Mutating a nanobody against HypA, step by step

The target is hydrogenase maturation factor HypA from a Lentisphaerota bacterium: MHELAIATALAESLIEYMQKHNVKVSCAHVRVGLLSGIDPVALEFAWEPAVENFAGCGLENCKLKINQALLQHRCSECGKVFEFKNWQIECPECKKETLRRESGSEFVLESIEVEDV

The starting nanobody, numbered sequentially along its chain, is: QVQLQESGGGLEQPGGSLRLSCATSGVISGIAEIGWYRQAPGKQRELVATFIKLHGTFYADFVEGRFTISRDNAKNTVYLQMNGLRPEDTAVYYCHAKIFNLPRLRIEEYWGQGTQVTVSS

Backbone model:
């Protein structure tokens, strides 16, 4: 349900883009954070049903590619950025509990591939 | 427009209990994260407890099992049950949420106004 609503909103956005610019979108690249609350497998499965709600709008062959982003952390002592699969608190260089998580809730249409009609 | 409203703060004795509530209102497409932060005078705002969709609950180490976060999805309300209160728990407690805005294809952050919790020494 949740991922179907997300896929539907994405399809609506792409249709609006195609109509406004008179192009066909062949692929959409979405970046999704590990802590966004979005299941990338479920989102991928929701894509086809979502596109079917807009039959005839030109998305029938559009592929959805999902990039799951790692969690970015910044050390408050040295300022360096580290990426991990989970929350971390210890800086690998400083060996102090100085890491702060700066990402994880990404949900963004990162890029699209278009074709001339 | 989404709004978060805290309630349930007040004055307590050490060892006492309080239950904070955060009601969400407005058009909500979905909640990615919802929970509680606190800020004591002169200190940075810090996480207390949060729900993250698909990942469950997270508690700060200082909670030490004394606080419990819970949700009533039918009422769009999150609670923080605070037991074993200590003077160092004195702070303004803020409800915080990350909520999907599907028409804008974004996750947006929201903060409540805060509710004061004071634990006397």
């Amino acid at each position: 349900m949740h991922e179907l609503a997300i896929a539907t909103a994405l399809a609506e956005s792409l249709i609006e883009y195609m109509q406004k610019h008179n192009v066909k979108v062949s692929c959409a690249h979405v970046r999704v954070g590990l802590l966004s609350g979005i299941d990338p497998v479920a989102l991928e499965f929701a894509w086809e049903p979502a596109v079917e709600n807009f039959a005839g709008c030109g998305l029938e062959n559009c592929k959805l590619k999902i990039n799951q982003a790692l969690l970015q952390h910044r050390c408050s002592e040295c300022g360096k950025v580290f990426e991990f699969k989970n929350w971390q608190i210890e800086c690998p260089e400083c060996k102090k509990e100085t890491l702060r998580r700066e990402s994880g809730s990404e949900f963004v249409l990162e890029s699209i591939e278009v074709e001339d009609v | 427009q989404v709004q978060l409203q805290e309630s349930g703060g007040g004055l307590e004795q050490p060892g006492g209990s309080l239950r904070l509530s955060c009601a969400t209102s407005g058009v909500i497409s979905g909640i990615a994260e919802i929970g509680w932060y606190r800020q004591a005078p002169g200190k940075q705002r810090e996480l207390v407890a949060t729900f993250i969709k698909l990942h469950g609950t997270f508690y700060a180490d200082f909670v030490e099992g004394r606080f419990t976060i819970s949700r009533d999805n039918a009422k769009n309300t999150v609670y923080l049950q605070m037991n074993g209160l200590r003077p160092e728990d004195t702070a303004v407690y803020y409800c915080h949420a990350k909520i999907f805005n599907l028409p804008r294809l974004r996750i947006e952050e929201y903060w409540g106004q805060g509710t004061q919790v004071t634990v006397s020494s």

All structures and changes in binding described here are computed predictions, and none has been measured.

Step 1 makes L54->V in the nanobody's CDR2, with F100->M and L105->Q in CDR3. The starting design cannot be placed reliably on the target, so the old residues have no assignable contacts. The variant ranks worse. Its placement is also uncertain, leaving no structural explanation.

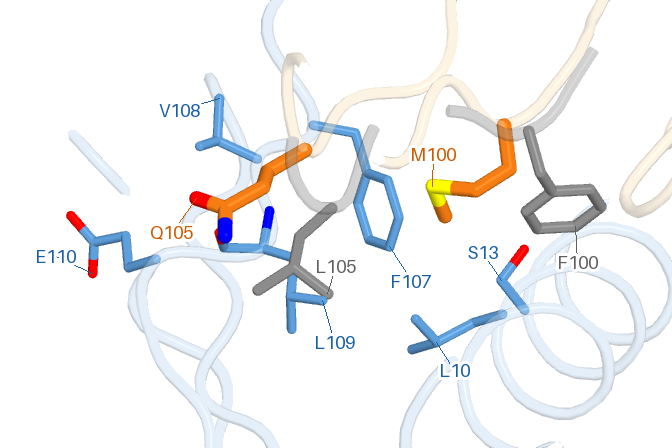
F100->M and L105->Q near target L10, S13 and F107, with the old binder laid onto the new pose, old side chains in gray, new ones in orange and target residues in blue. Only one of the repeated predictions is pictured each time, with dashes for its possible hydrogen bonds; the text follows the consensus of the predictions, so the two can differ.

Step 2 tries I52->L and T57->I in CDR2 of the starting design, again with no known contacts to go on. This comes out behind in the prediction, and still no dependable binding mode emerges.

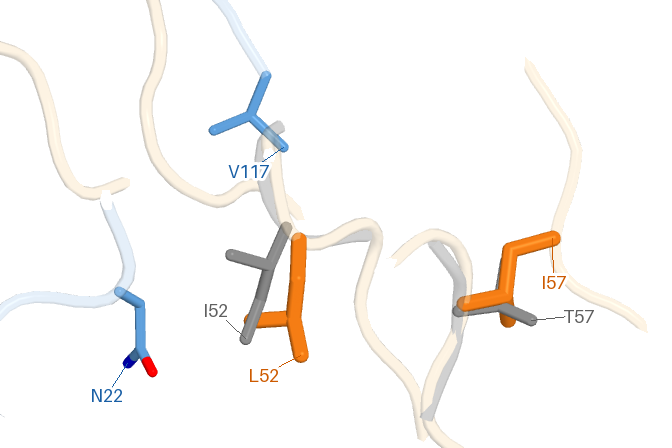
I52->L and T57->I with target N22 and V117, the old binder laid onto the new pose.

Step 3 pairs G30->F in CDR1 with L54->R, neither old residue having an established partner. Predicted affinity increases, and this becomes the working design. The complex is now well defined: F30 lies against target H2, I6, G37 and I38, while R54 rests on target G37 and D39 and forms a salt bridge with the latter. A ring covering nonpolar surface and a matched charge could each help anchor the nanobody.

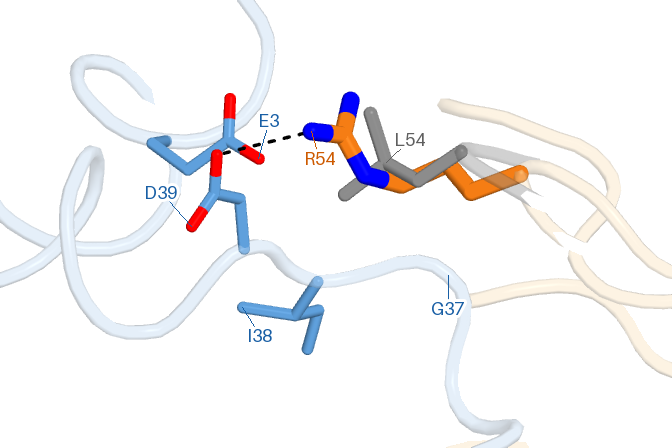
L54->R with target E3, G37, I38 and D39.

Step 4 makes E33->S in CDR1 and H55->A in CDR2. E33 has a salt bridge to target R101, and H55 touches target L34 and L35, hydrogen bonding to the L34 backbone. The variant ranks worse. Its placement becomes unreliable, perhaps because the small replacements cannot maintain those interactions.

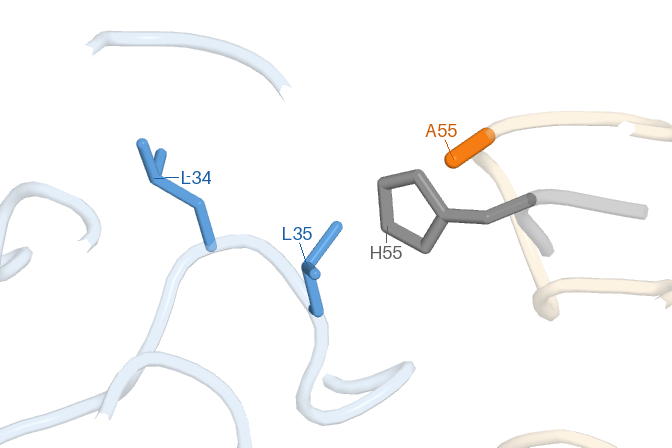
H55->A with target L34 and L35.

Step 5 combines R54->Y, at the salt bridge to target D39, with L105->M, where leucine meets target A9, L10 and F107. Predicted affinity decreases. Methionine keeps those neighbors, but tyrosine touches only target G37, so the lost charge pair is the likelier cause.

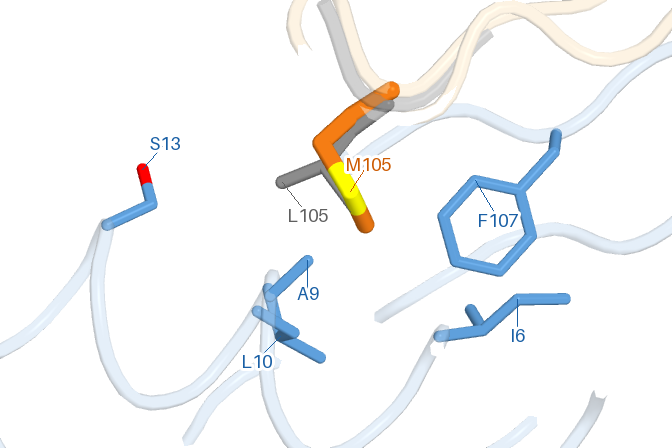
L105->M with target I6, A9, L10, S13 and F107.

Step 6 makes F100->A and I107->L in CDR3. F100 sits against target I6, I38 and F107, and I107 against target S36 and S105. The pair is predicted to destabilize the complex greatly. No clear binding mode survives, and stripping a ring from a hydrophobic patch seems more damaging than exchanging isomers.

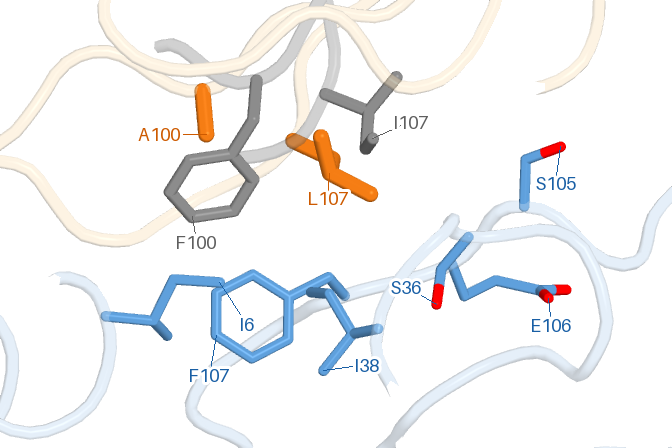
I107->L and F100->A with target I6, S36, I38, S105 and F107.

In step 7, F30->G removes the ring lying on target H2, I6, G37 and I38, and I52->L reshapes a contact with target L35 and W87. The result ranks far worse. Placement is uncertain again, as in the earlier designs with G30, which suggests the ring is an anchor, although I52->L may contribute.

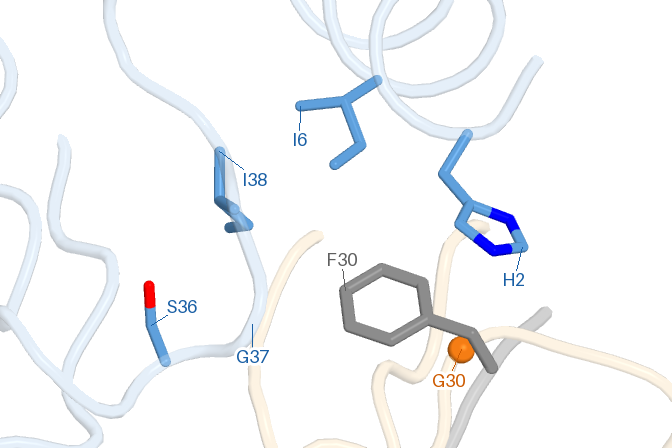
F30->G with target H2, I6, S36, G37 and I38, the variant laid onto the earlier design's pose.

Step 8 brings I28->T and E33->L in CDR1, and K98->E in CDR3. I28 has no consistent partner, and E33 pairs with target R101. K98 hydrogen bonds to target S105 but sits near the positive charge of that same arginine. The variant comes out far ahead in the prediction and becomes the working design. E98 takes over the salt bridge to target R101 and keeps the S105 hydrogen bond, L33 settles on target L35, and T28 still has no regular contact. Binder L47 and F58 also gain contacts with target W87 and I89, respectively. Turning repulsion into attraction while adding nonpolar contact probably explains the gain, though the mutations are not tested separately.

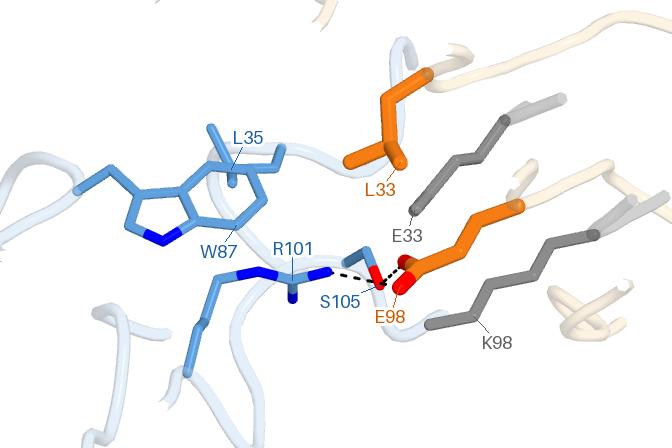
K98->E and E33->L with target L35, W87, R101 and S105.

Step 9 makes F58->A in CDR2, where the ring covers target W87 and I89, and F100->Y at the patch of target I6, I38 and F107. Predicted affinity decreases sharply. The model no longer settles on a position, and either the missing ring or a hydroxyl in nonpolar surroundings could be responsible.

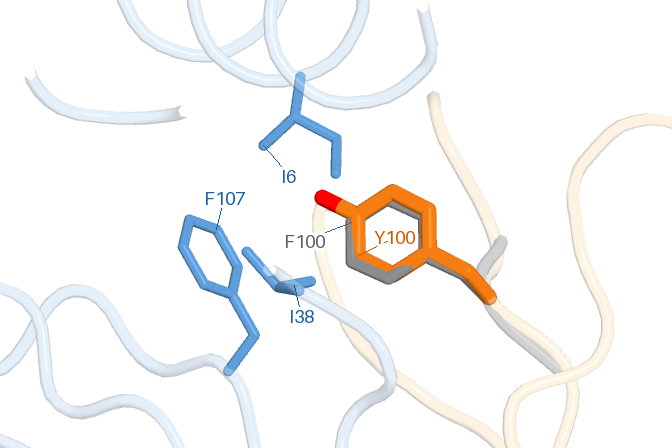
F100->Y with target I6, I38 and F107.

Step 10 tries F100->L at that patch with L102->F, whose leucine touches target A5, I6 and A9 on a helix. It comes out far behind in the prediction. Both new side chains reach only target I6, suggesting that shape matters here as well as hydrophobicity.

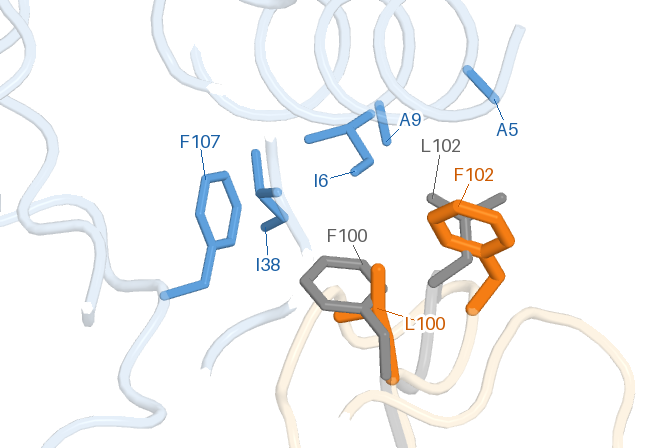
L102->F and F100->L with target A5, I6, A9, I38 and F107.

Step 11 makes L33->R, beside target L35, and F100->D, among target I6, I38 and F107. These mutations are predicted to destabilize the complex severely. A reliable placement is lost, plausibly because charges are costly to bury against nonpolar side chains.

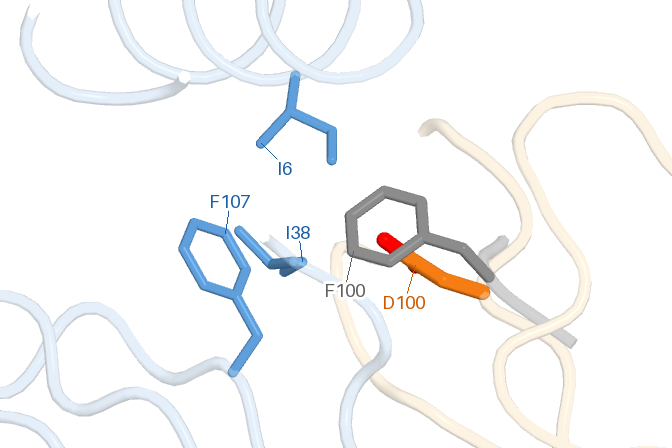
F100->D with target I6, I38 and F107.

Step 12 revisits those contacts with L33->E and F100->Y. This design ranks far worse. It too lacks a defined binding mode. Glutamate at 33 once paired with target R101, but with binder E98 now there, a second acid may just add repulsion. The tyrosine is also a suspect.

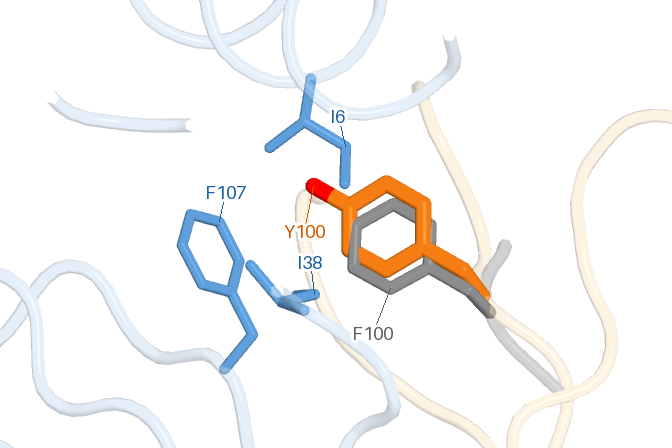
F100->Y beside target I6, I38 and F107.

Step 13 makes F30->Y, F58->Y and E98->Q. F30 covers target H2, I6, G37 and I38, F58 covers target W87 and I89, and E98 engages target R101 and S105. Predicted affinity falls steeply. Y30 gains a hydrogen bond to the target S36 backbone but leaves I6 and I38, and Y58 leaves target I89. Q98 keeps the hydrogen bond without the salt bridge. The new polar contact apparently cannot repay these losses.

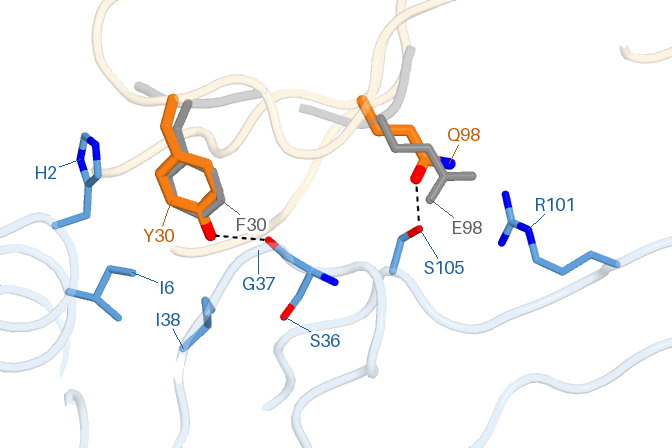
F30->Y and E98->Q with target H2, I6, S36, G37, I38, R101 and S105.

Step 14 repeats F30->Y with L33->A and E98->L, replacing the side chains that meet target L35 and R101. The variant lands far behind in the prediction. Y30 again bonds to the target S36 backbone, this time keeping I6 but not I38. A33 makes no lasting contact, and L98 touches target L35 in place of its polar partners. Binder H55 also loses its backbone hydrogen bond. Giving up the salt bridge is a likely cost shared with the previous step.

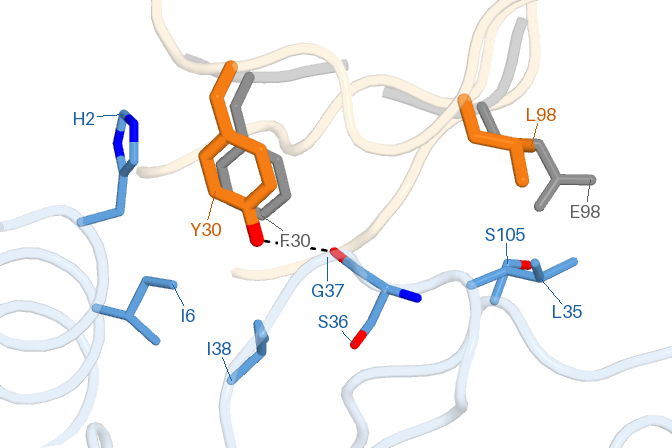
F30->Y and E98->L with target H2, I6, L35, S36, G37, I38 and S105.

Step 15 shrinks side chains with F58->L, on target W87 and I89, and L105->V, on target A9, L10 and F107. It ranks far worse. Valine keeps its partners, but L58 misses target I89 and binder L102 slips off target I6 and A9. New contacts appear, including a salt bridge from binder R54 to target E3, yet they seem not to offset the looser hydrophobic fit.

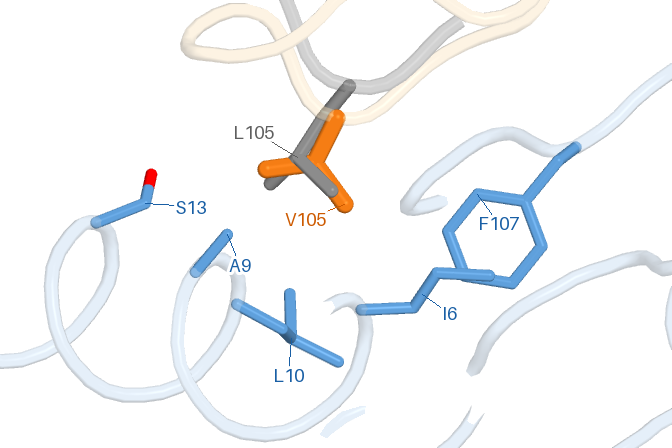
L105->V with target I6, A9, L10, S13 and F107.

Step 16 makes L102->I, against target A5, I6 and A9, and I107->N, against target S105. The pair is predicted to stabilize the complex and is carried into the working design. N107 hydrogen bonds to the backbone of target S36 and S105. I102 keeps target A5 and I6, and binder L105 gains target I6, while a few contacts fade, including binder F30 with target I38. An amide satisfying backbone groups is a plausible source of the gain, but the isoleucine may share the credit.

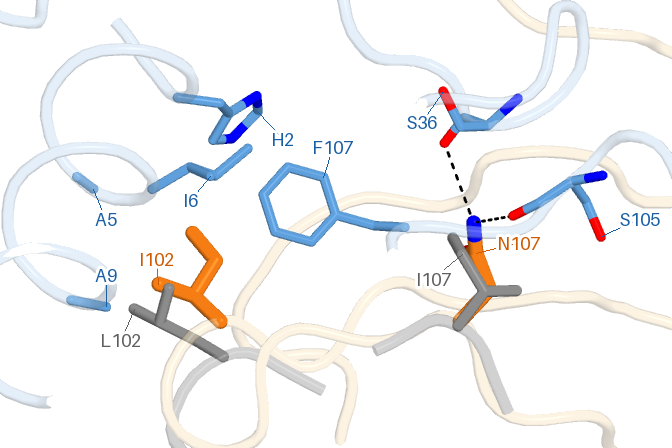
L102->I and I107->N with target H2, A5, I6, A9, S36, S105 and F107.

Step 17 combines R54->Y, at the salt bridge to target D39, with F100->Y, on target I6, I38 and F107. Predicted affinity drops a long way. Y54 touches target G37 and D39 but offers no positive charge, and binder L105 loses target I6. Y100 keeps its neighbors, so the contacts do not show what, if anything, its hydroxyl costs.

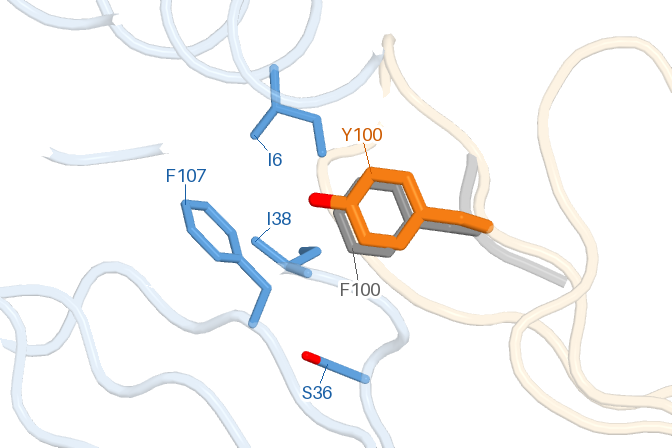
F100->Y with target I6, S36, I38 and F107.

Step 18 makes F30->L, L33->Q and E98->D. F30 touches target H2, I6 and G37, L33 touches target L35, and E98 engages target R101 and S105. The variant ranks far worse. L30 trades target I6 for I38, Q33 only grazes target L35 and R101, and binder N107 loses its bond to target S105. D98 merely brushes that serine and forms no salt bridge, suggesting that the acid needs glutamate's reach.

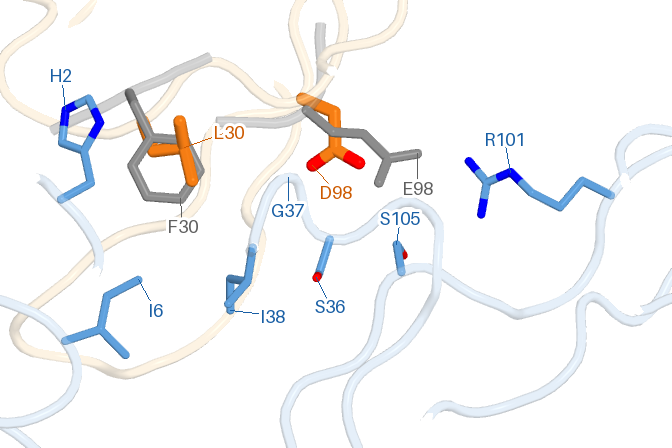
F30->L and E98->D with target H2, I6, S36, G37, I38, R101 and S105.

The best design overall comes from step 16 and carries I28->T, G30->F, E33->L, L54->R, K98->E, L102->I and I107->N. It ranks far better than the start and has a well-defined predicted interface: QVQLQESGGGLEQPGGSLRLSCATSGVTSFIALIGWYRQAPGKQRELVATFIKRHGTFYADFVEGRFTISRDNAKNTVYLQMNGLRPEDTAVYYCHAEIFNIPRLRNEEYWGQGTQVTVSS

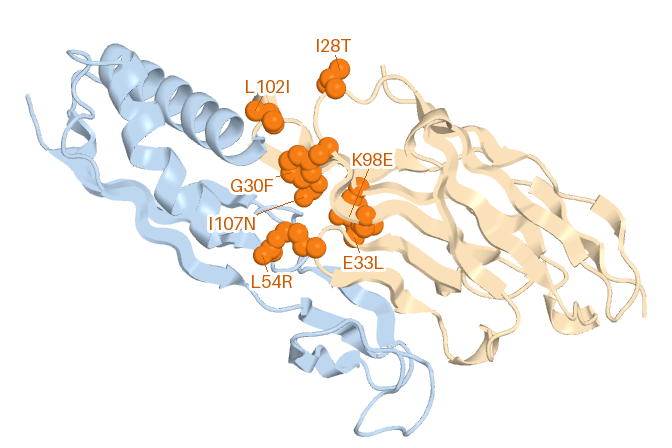
The whole final complex, with the target in pale blue, the binder in pale orange and side chains that differ from the start as orange spheres.

Bearing in mind that every mutation came with others, the predictions favor well-fitted nonpolar side chains over most of this site. Binder F30 and F100 supply rings around target I6, with F100 also reaching target I38 and F107, and binder I102 and L105 follow the helix from target A5 to L10. Binder L33 and I52 cover target L35, while binder L47, I52 and F58 gather around target W87, with F58 extending to I89.

The favored polar residues each have a specific partner: binder R54 for target D39, binder E98 for target R101 and S105, and binder H55 and N107 for the target backbone at L34, S36 and S105. The predictions argue against shrinking the phenylalanines or swapping them for tyrosine, putting charged or polar residues at binder position 33, removing the positive charge at 54, and making the residue at 98 positive, neutral or shorter.